# Fitting an antibody Fv to a polyketide cyclase family protein

This site posed a mixed chemical problem: a binder had to cover nonpolar side chains while accommodating nearby charges and exposed loop backbone, which are costly to strip of water. The target was an Actinomycetes protein of the polyketide cyclase / dehydrase and lipid transport family. All structures and binding effects here, however believable, were computed rather than measured.

Target sequence: MPLVVRTISLPVPAARAWDLIGDFAAVDRWMPGIDRLELRGGPPGTPEVERVVHSGGMEFVERLVAVDDAAMRMVYSMPDPPFPIAGHQATLAVTADPGGGCTVSWSARFEADDGVVEAVDEQMGTGAFQVGLDALAKWFDRAGRTS

Starting Fv: VH: QVQLVQSGAEVKKPGSSVKVSCKASGGTSFMPVIGWVRQAPGQGLEWVGSVITVFGIANYARKFQGRVTITADKSSNIAYMELTSLRFEDTAVYYCARHVSENEPDEDTVEYSFKEVWGQGTTVTVSS VL: QSALTQPPSASGSPGQSVTISCTGTYNDFGDYNYVSWYQQHAGKVPKLMIFEDSYRPSGVPDRFSGSKSGNTASLTVSGLQAEDEADYYCSSSNGRTFTQVFGGGTKLTVL

Modelled complex:
């Protein structure tokens, strides 16, 4: 089963990073490239809620599977992805580092034909996950300068 | 800034084929989609087809099904539209276009931004 | 697949409001379909004025507004100005299949 993973180290405590990214309903607060965000299907932040992410003329429906604030971990899926994939499940997690910073990990597992996996890794891993993680570094760097 | 630059004007005979290129430069976006739209002289806009560039997944207007092929070369950031069995009524300006999402959130603000970038157009003239 | 229906022309005087209609079928305006409006001045490439039924791209004045109800979308231009004289096209696009259909266009004249 293919796995796409991207990580970044941040010079902030893990709880600080989680306060920003752990809100499933507010991904547009930190993730660049979102034109519009809609919520449907339940109270924000609870399993079964869906976020409809509009980006680049495309619609990505993502369903919250689980959130564990104590573990700083979130799992979501795309029930009908615009990629040639099936069985998608993604995880966003924060781990405290020795010495006071944190590591953010954004990953996804899915089913795909072998010929498609590299393109999915490039788009999902590089084009979405890495872009978002790099933006987090900028977000906290700018916040540190202005506080 | 994202820019789309198209290949130059073409004069073609009926029954031949034309392949128009559209090169994207600047910017990054997740899963770029290139759309192709044409406009015959004095007429309205008409969608020809679109492609999800990184997967080569294309959809075409029914009118062009069987005569059009839309492809992309992600290594060069060039999309192509090829129209075969040309007719006089295929004389038009052919445009490529893509959506661009331009926002960078920060601690205190969320700004939504959406832009659509069009190529300059490629005039295709079908003449005997 | 049919074009969306627009009136061929519309007109208004400076400072007035004009509304341009765009009518399609249920399949043109169903789930996952979103209406856009384009302005095209003579000899220029089209410019997106409204996306996803009612949202304005950055830099488009708020006197341009869009709405959709049932199988009809509308573009309203308030505070009409001379530079608003152009051709206006609606389109419906599907955010999952990336298919699109345009209306026939409306020539807006500012009197």
């Amino acid at each position: 089963m293919p796995l796409v993973v991207r990580t970044i180290s941040l010079p902030v405590p893990a709880a600080r990073a989680w306060d920003l990214i752990g809100d499933f309903a507010a991904v547009d607060r930190w993730m660049p490239g979102i034109d519009r965000l809609e919520l449907r299907g339940g109270p924000p932040g609870t399993p079964e809620v869906e976020r409809v992410v509009h980006s680049g003329g495309m619609e990505f429906v993502e369903r919250l599977v689980a959130v564990d604030d104590a573990a700083m971990r979130m799992v979501y899926s795309m029930p009908d992805p615009p990629f040639p994939i099936a069985g998608h499940q993604a995880t966003l997690a924060v781990t405290a580092d020795p010495g006071g910073g944190c590591t953010v990990s954004w990953s996804a597992r899915f089913e795909a034909d072998d010929g498609v996996v590299e393109a999915v890794d490039e788009q999902m891993g590089t084009g979405a996950f890495q872009v978002g993680l790099d933006a987090l570094a900028k977000w906290f760097d700018r916040a540190g300068r202005t506080s | 800034q994202v820019q789309l630059v198209q290949s130059g004007a073409e004069v073609k005979k009926p029954g031949s084929s034309v392949k128009v290129s559209c090169k994207a430069s600047g910017g990054t976006s997740f899963m770029p989609v290139i759309g192709w739209v044409r406009q015959a002289p004095g007429q309205g806009l008409e969608w020809v087809g679109s492609v999800i560039t990184v997967f080569g997944i294309a959809n075409y207007a029914r009118k062009f099904q069987g005569r059009v092929t839309i492809t992309a070369d992600k290594s060069s950031n060039i999309a192509y539209m090829e129209l075969t069995s040309l007719r006089f009524e295929d004389t038009a300006v052919y445009y490529c276009a893509r959506h661009v999402s331009e926002n960078e959130p920060d601690e205190d603000t969320v700004e939504y931004s959406f832009k659509e970038v069009w190529g300059q157009g490629t005039t295709v003239t079908v003449s005997s | 697949q049919s074009a969306l229906t627009q009136p061929p022309s519309a007109s208004g005087s400076p400072g007035q409001s004009v509304t341009i209609s765009c009518t399609g079928t249920y399949n043109d305006f169903g789930d996952y379909n979103y209406v856009s409006w384009y302005q095209q001045h003579a000899g220029k490439v089209p410019k997106l004025m409204i996306f996803e039924d009612s949202y304005r791209p950055s830099g488009v004045p708020d006197r341009f507004s869009g709405s959709k109800s049932g199988n009809t979308a509308s573009l309203t231009v308030s505070g009409l100005q001379a530079e608003d004289e152009a051709d206006y096209y609606c389109s419906s696009s599907n955010g999952r299949t990336f298919t699109q259909v345009f209306g026939g266009g409306t020539k807006l004249t500012v009197l």

Numbering runs sequentially along each chain. Antibody residues carry a VH or VL label, and unlabelled residues belong to the target. Each step made one mutation in the current lead and was compared with it, and only mutations that ranked higher were kept.

## The heavy-chain loops

Step 1, VH M31I in CDR-H1, left the ranking about unchanged. The methionine had rested against Met58, Phe83 and Gln123, with a backbone hydrogen bond to Gln123. Isoleucine lost that bond but kept those neighbours and added Phe60, possibly an even trade. The starting design remained the current lead.

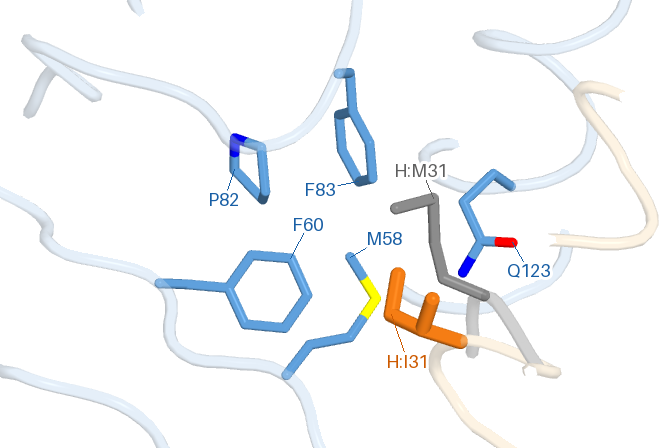
VH M31I near Met58, Phe60, Phe83 and Gln123, with the old side chain gray, the new one orange and target residues blue. Throughout, dashed lines are the polar contacts of just the one model drawn; a bond that most other predictions lack is treated as absent in the text.

Step 2, VH Y112R in CDR-H3, was predicted to stabilize the complex. Tyrosine had only grazed Asp28 and Ile34, whereas arginine lay against Asp28 and Asp35 and formed a salt bridge with Asp28. A long, positive side chain probably suited this acidic patch better. This variant became the current lead.

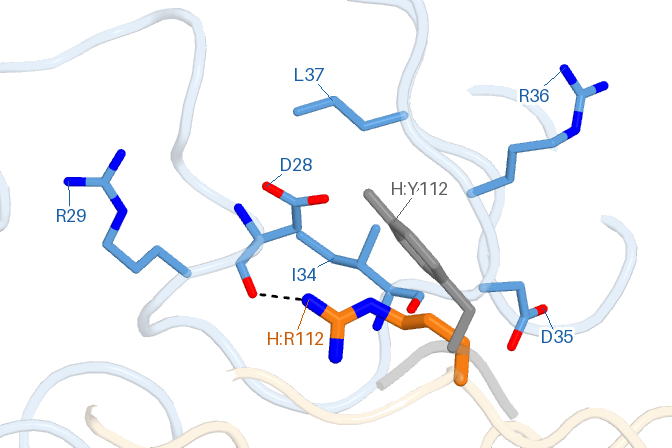
VH Y112R with Asp28, Ile34 and Asp35.

In step 3, VH S101G in the same loop ranked far lower. Serine had sat against Gly33 and hydrogen-bonded to Asp35 and the Gly56 backbone, linking two stretches of the target. Glycine made neither bond, and its extra flexibility may also have loosened the loop.

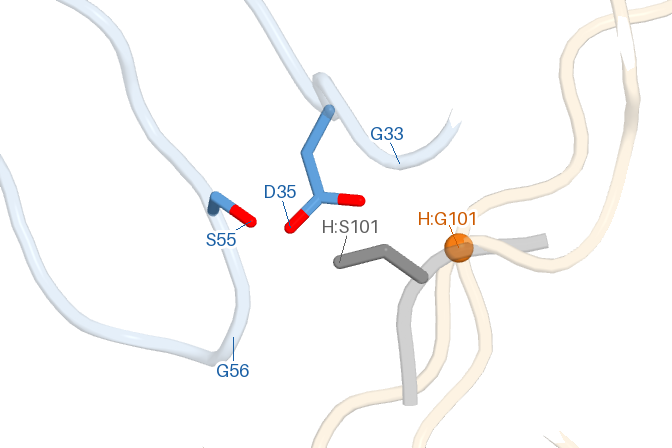
VH S101G with Gly33, Asp35 and Gly56.

Step 4 introduced VH N103H, also in CDR-H3, and ranked about the same. Histidine kept asparagine's hydrogen bonds to the backbone of Gly33 and Ile34 and added others to the backbone of Asp28 and the target's Met31. However, VH Ser101 lost its bond to Gly56, which may have cancelled the gain.

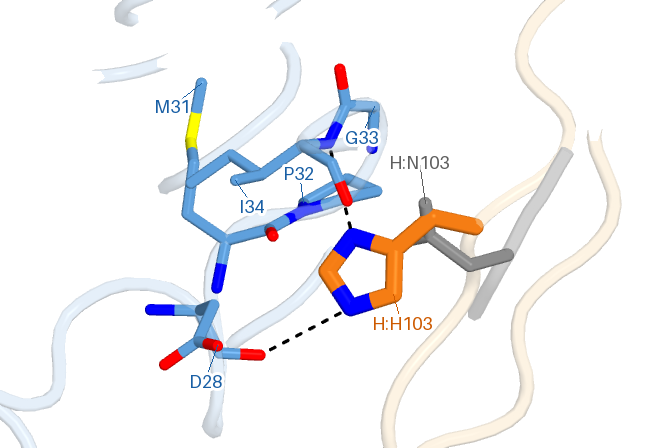
VH N103H beside Asp28 and the target's Met31 to Ile34.

VH V54F, in CDR-H2, was predicted to destabilize the complex in step 5. Valine had touched Gln123 on a target helix, and phenylalanine reached Glu122 as well. No contact was lost, so the contacts did not explain the drop.

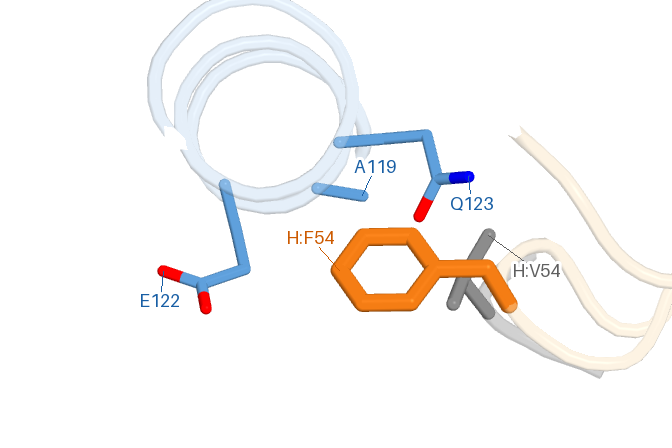
VH V54F beside Ala119, Glu122 and Gln123.

Step 6 made VH F30T in CDR-H1, which ranked lower. The phenyl ring had nestled against Phe60, Gln123 and Ala128, while threonine found no lasting contact. It was probably too short and polar to cover this largely hydrophobic spot.

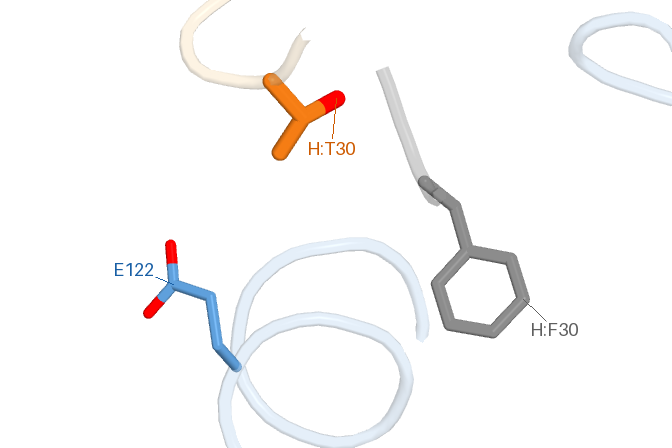
VH F30T with Glu122, the old binder laid onto the new pose.

With VH V33F, step 7 was predicted to destabilize the complex. This CDR-H1 valine had touched Met58. Phenylalanine kept that contact and added Gly57, but VH Asn103 no longer rested on Gly33. The larger ring may have disturbed the seating of neighbouring CDR-H3.

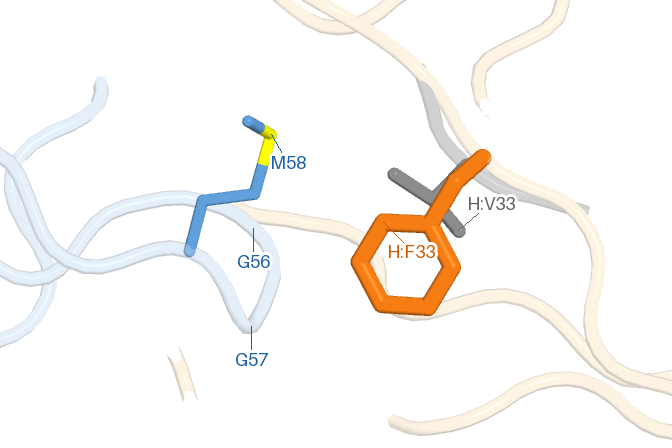
VH V33F with Gly56, Gly57 and Met58.

Step 8, VH N103E, ranked lower. Asparagine's hydrogen bonds to the Gly33 and Ile34 backbone disappeared, and glutamate merely brushed Pro32 and Gly33. The VH Ser101 bond to Gly56 and the VH Arg112 salt bridge went too. Unlike asparagine or histidine, a carboxylate cannot donate hydrogen bonds to backbone carbonyls, which could explain the difference.

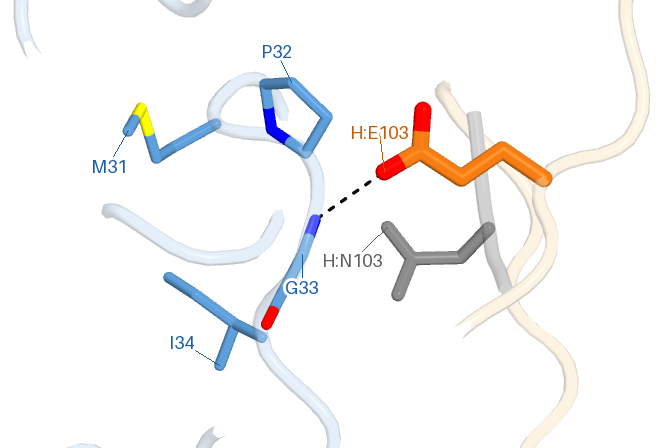
VH N103E beside the target's Met31, Pro32, Gly33 and Ile34.

## Around target residues 33 to 36

In step 9, VL Y55E in CDR-L2 was predicted to destabilize the complex. Tyrosine had lain against Arg36. Glutamate offered the opposite charge to that arginine, yet hardly touched it and formed no salt bridge. The broad face of tyrosine apparently served better than a poorly placed charge.

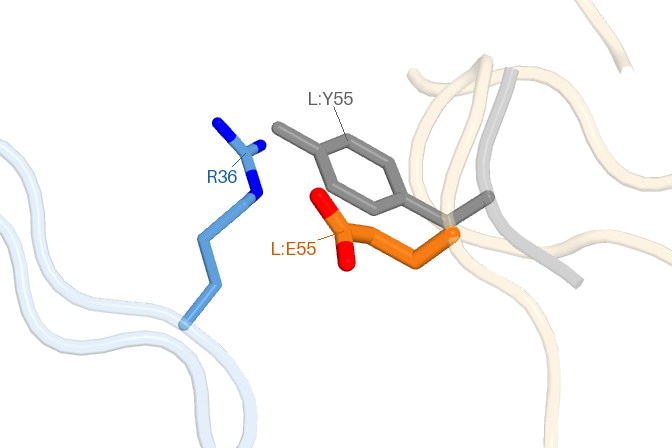
VL Y55E with Arg36.

Step 10 tried VH S101Q, and the design ranked far lower. Glutamine gave up serine's bonds to Asp35 and Gly56 and bonded to the Gly33 and Ile34 backbone, while VH Asn103 lost those same partners. Together with the glycine result, this suggested that the position needed a side chain both small and able to hydrogen-bond.

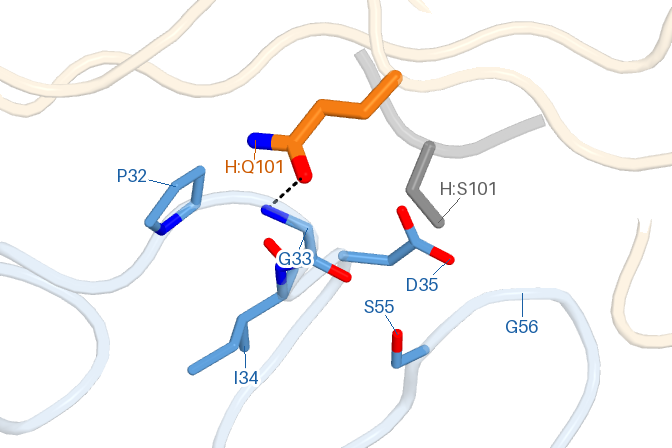
VH S101Q with Gly33, Ile34, Asp35 and Gly56.

## The surface around Phe83

Step 11 repeated VH M31I, now with VH Y112R present, and it ranked lower. Isoleucine kept Met58, Phe60 and Gln123 but lost Phe83 and the backbone hydrogen bond, and VH Phe30 came off Phe60. In this background methionine already reached Phe60, so isoleucine may have had less to offer in exchange than in step 1.

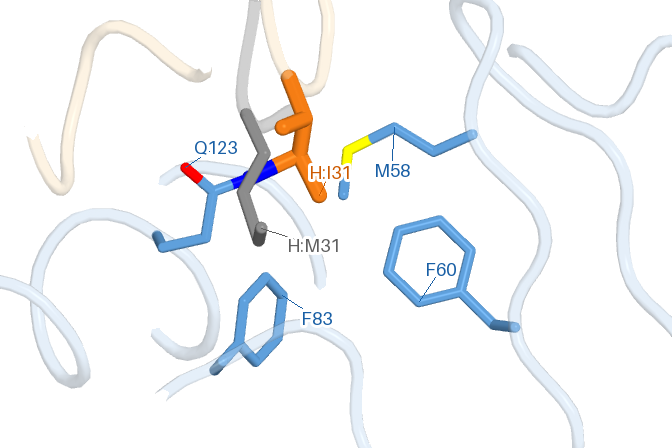
VH M31I with Met58, Phe60, Phe83 and Gln123.

VH F55E in CDR-H2, step 12, was predicted to destabilize the complex severely. Phenylalanine had covered a nonpolar patch made of Phe83, Pro84, Val116, Ala119 and Val120. The glutamate variant could not be placed reliably on the target, so its contacts were unknown. Losing the ring and presenting a charge to that patch was the likely cause.

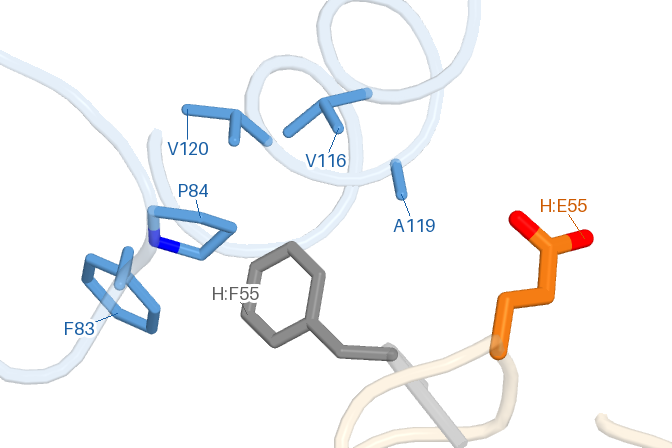
VH F55E with Phe83, Pro84, Val116, Ala119 and Val120.

## The light-chain side

In step 13, VL Y32R in CDR-L1 ranked higher. Tyrosine had simply leaned on Glu59, while arginine kept that contact and formed salt bridges with Glu59 and Asp80, the probable source of the gain. VL Arg96 also picked up Pro81 and Pro82, and VH His99 bonded to Asp35, although VH Asn103 lost contacts with Gly33 and VH Arg112 lost its salt bridge. The current lead now carried both VH Y112R and VL Y32R.

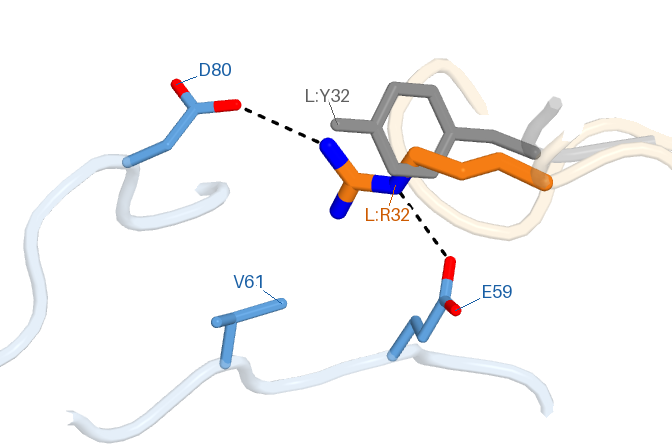
VL Y32R with Glu59, Val61 and Asp80.

Step 14, VL Y55F, was predicted to destabilize the complex. Phenylalanine lay against Arg36 just as tyrosine had, so the contacts gave no clear reason. Both replacements at this position lacked the phenolic hydroxyl, hinting that it mattered.

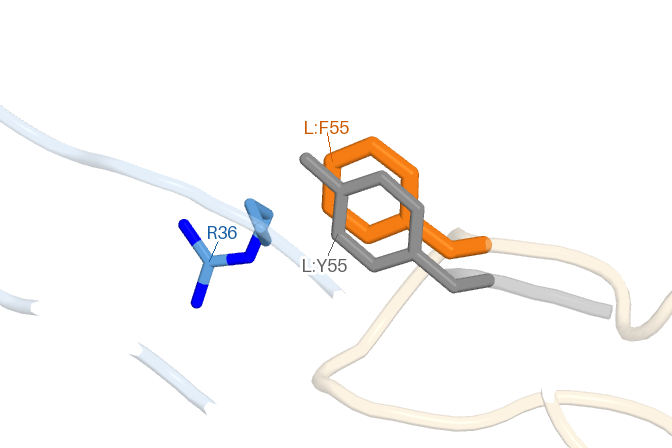
VL Y55F with Arg36.

The framework mutation VL F51T ranked lower in step 15. Phenylalanine had only skimmed Gly57, and threonine made no consistent contact. Meanwhile VL Tyr34 lost its contact with His54 and its hydrogen bond to Glu59. The framework ring may therefore have acted indirectly, holding interface residues in position.

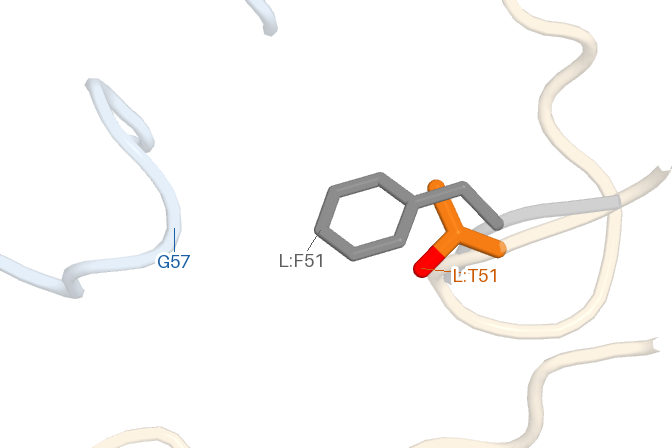
VL F51T with Gly57.

Step 16 placed VL G95A in CDR-L3, with no clear change in rank. Glycine had made a backbone-to-backbone hydrogen bond with Glu59, whereas alanine scarcely reached Met58 and Glu59. The salt bridge between VH Arg112 and Asp28 returned, perhaps offsetting the loss. The mutation was not kept.

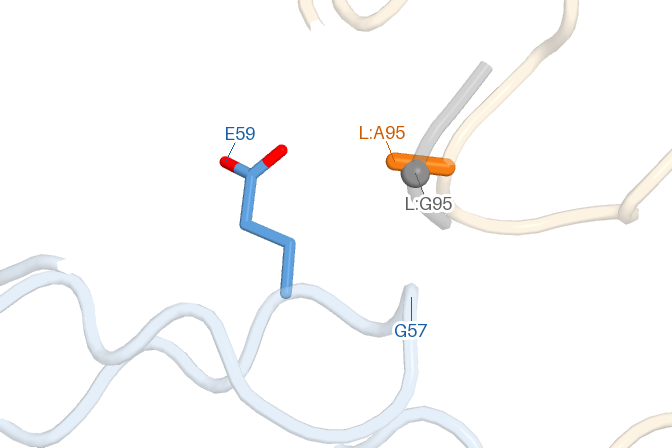
VL G95A with Gly57 and Glu59.

## The CDR-H1 loop

In step 17, VH M31P ranked far lower. Methionine's contacts with Met58, Phe60, Phe83 and Gln123 all vanished, along with its backbone hydrogen bond, and VH Phe30 left Phe60, Gln123 and Ala128. Proline restricts the backbone and has no amide hydrogen, so it plausibly reshaped the loop and dislodged both residues.

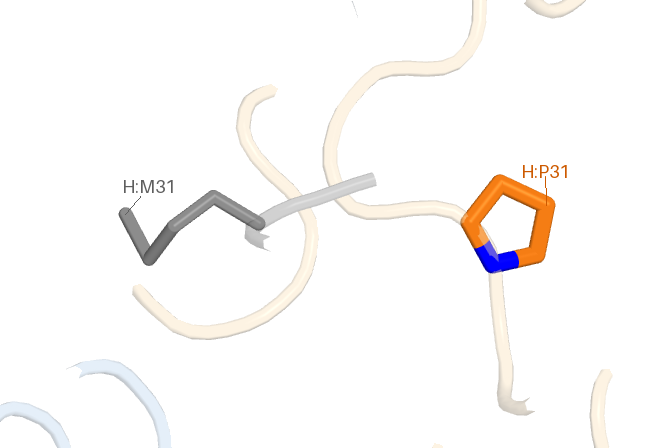
VH M31P with the old binder laid onto the new pose and no target residue close enough to draw.

## What the target wanted from a binder

The best design combined VH Y112R and VL Y32R. It ranked far higher than the start, and its interface was predicted with confidence.

Final Fv: VH: QVQLVQSGAEVKKPGSSVKVSCKASGGTSFMPVIGWVRQAPGQGLEWVGSVITVFGIANYARKFQGRVTITADKSSNIAYMELTSLRFEDTAVYYCARHVSENEPDEDTVERSFKEVWGQGTTVTVSS VL: QSALTQPPSASGSPGQSVTISCTGTYNDFGDRNYVSWYQQHAGKVPKLMIFEDSYRPSGVPDRFSGSKSGNTASLTVSGLQAEDEADYYCSSSNGRTFTQVFGGGTKLTVL

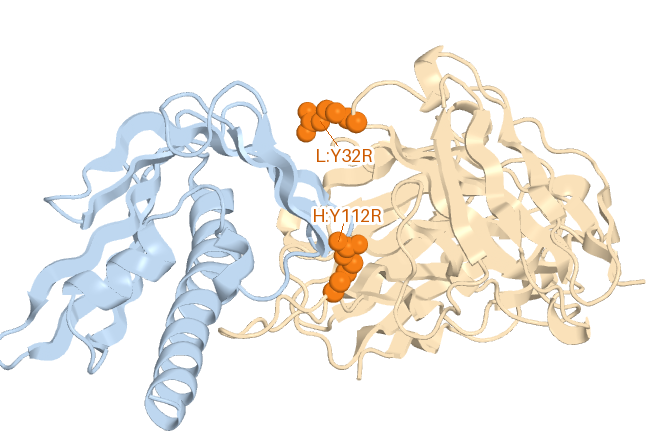
The whole final complex, with the target pale blue, the binder pale orange and the mutated side chains as orange spheres.

The predictions favored a hydrophobic core from the heavy chain: VH Phe55 on the patch around Phe83 and Val120, VH Phe30 against Phe60, and flexible VH Met31 between Met58 and Gln123. Along the exposed backbone near Gly33 and Gly56, they favored small, polar VH Ser101 and a hydrogen-bond donor, asparagine or histidine, at VH 103.

Both predicted gains came from arginine facing acidic residues, at VL 32 near Glu59 and Asp80 and at VH 112 near Asp28, although the latter salt bridge did not persist in the final model. VL Tyr55 against Arg36 and framework VL Phe51 were best left in place.

The predictions argued against glutamate at VH 55, VH 103 or VL 55, proline at VH 31, and phenylalanine in place of the valines at VH 33 and VH 54. Touching more of this target was not enough to raise the ranking, and side chains fared best when their size and chemistry matched the patch they faced.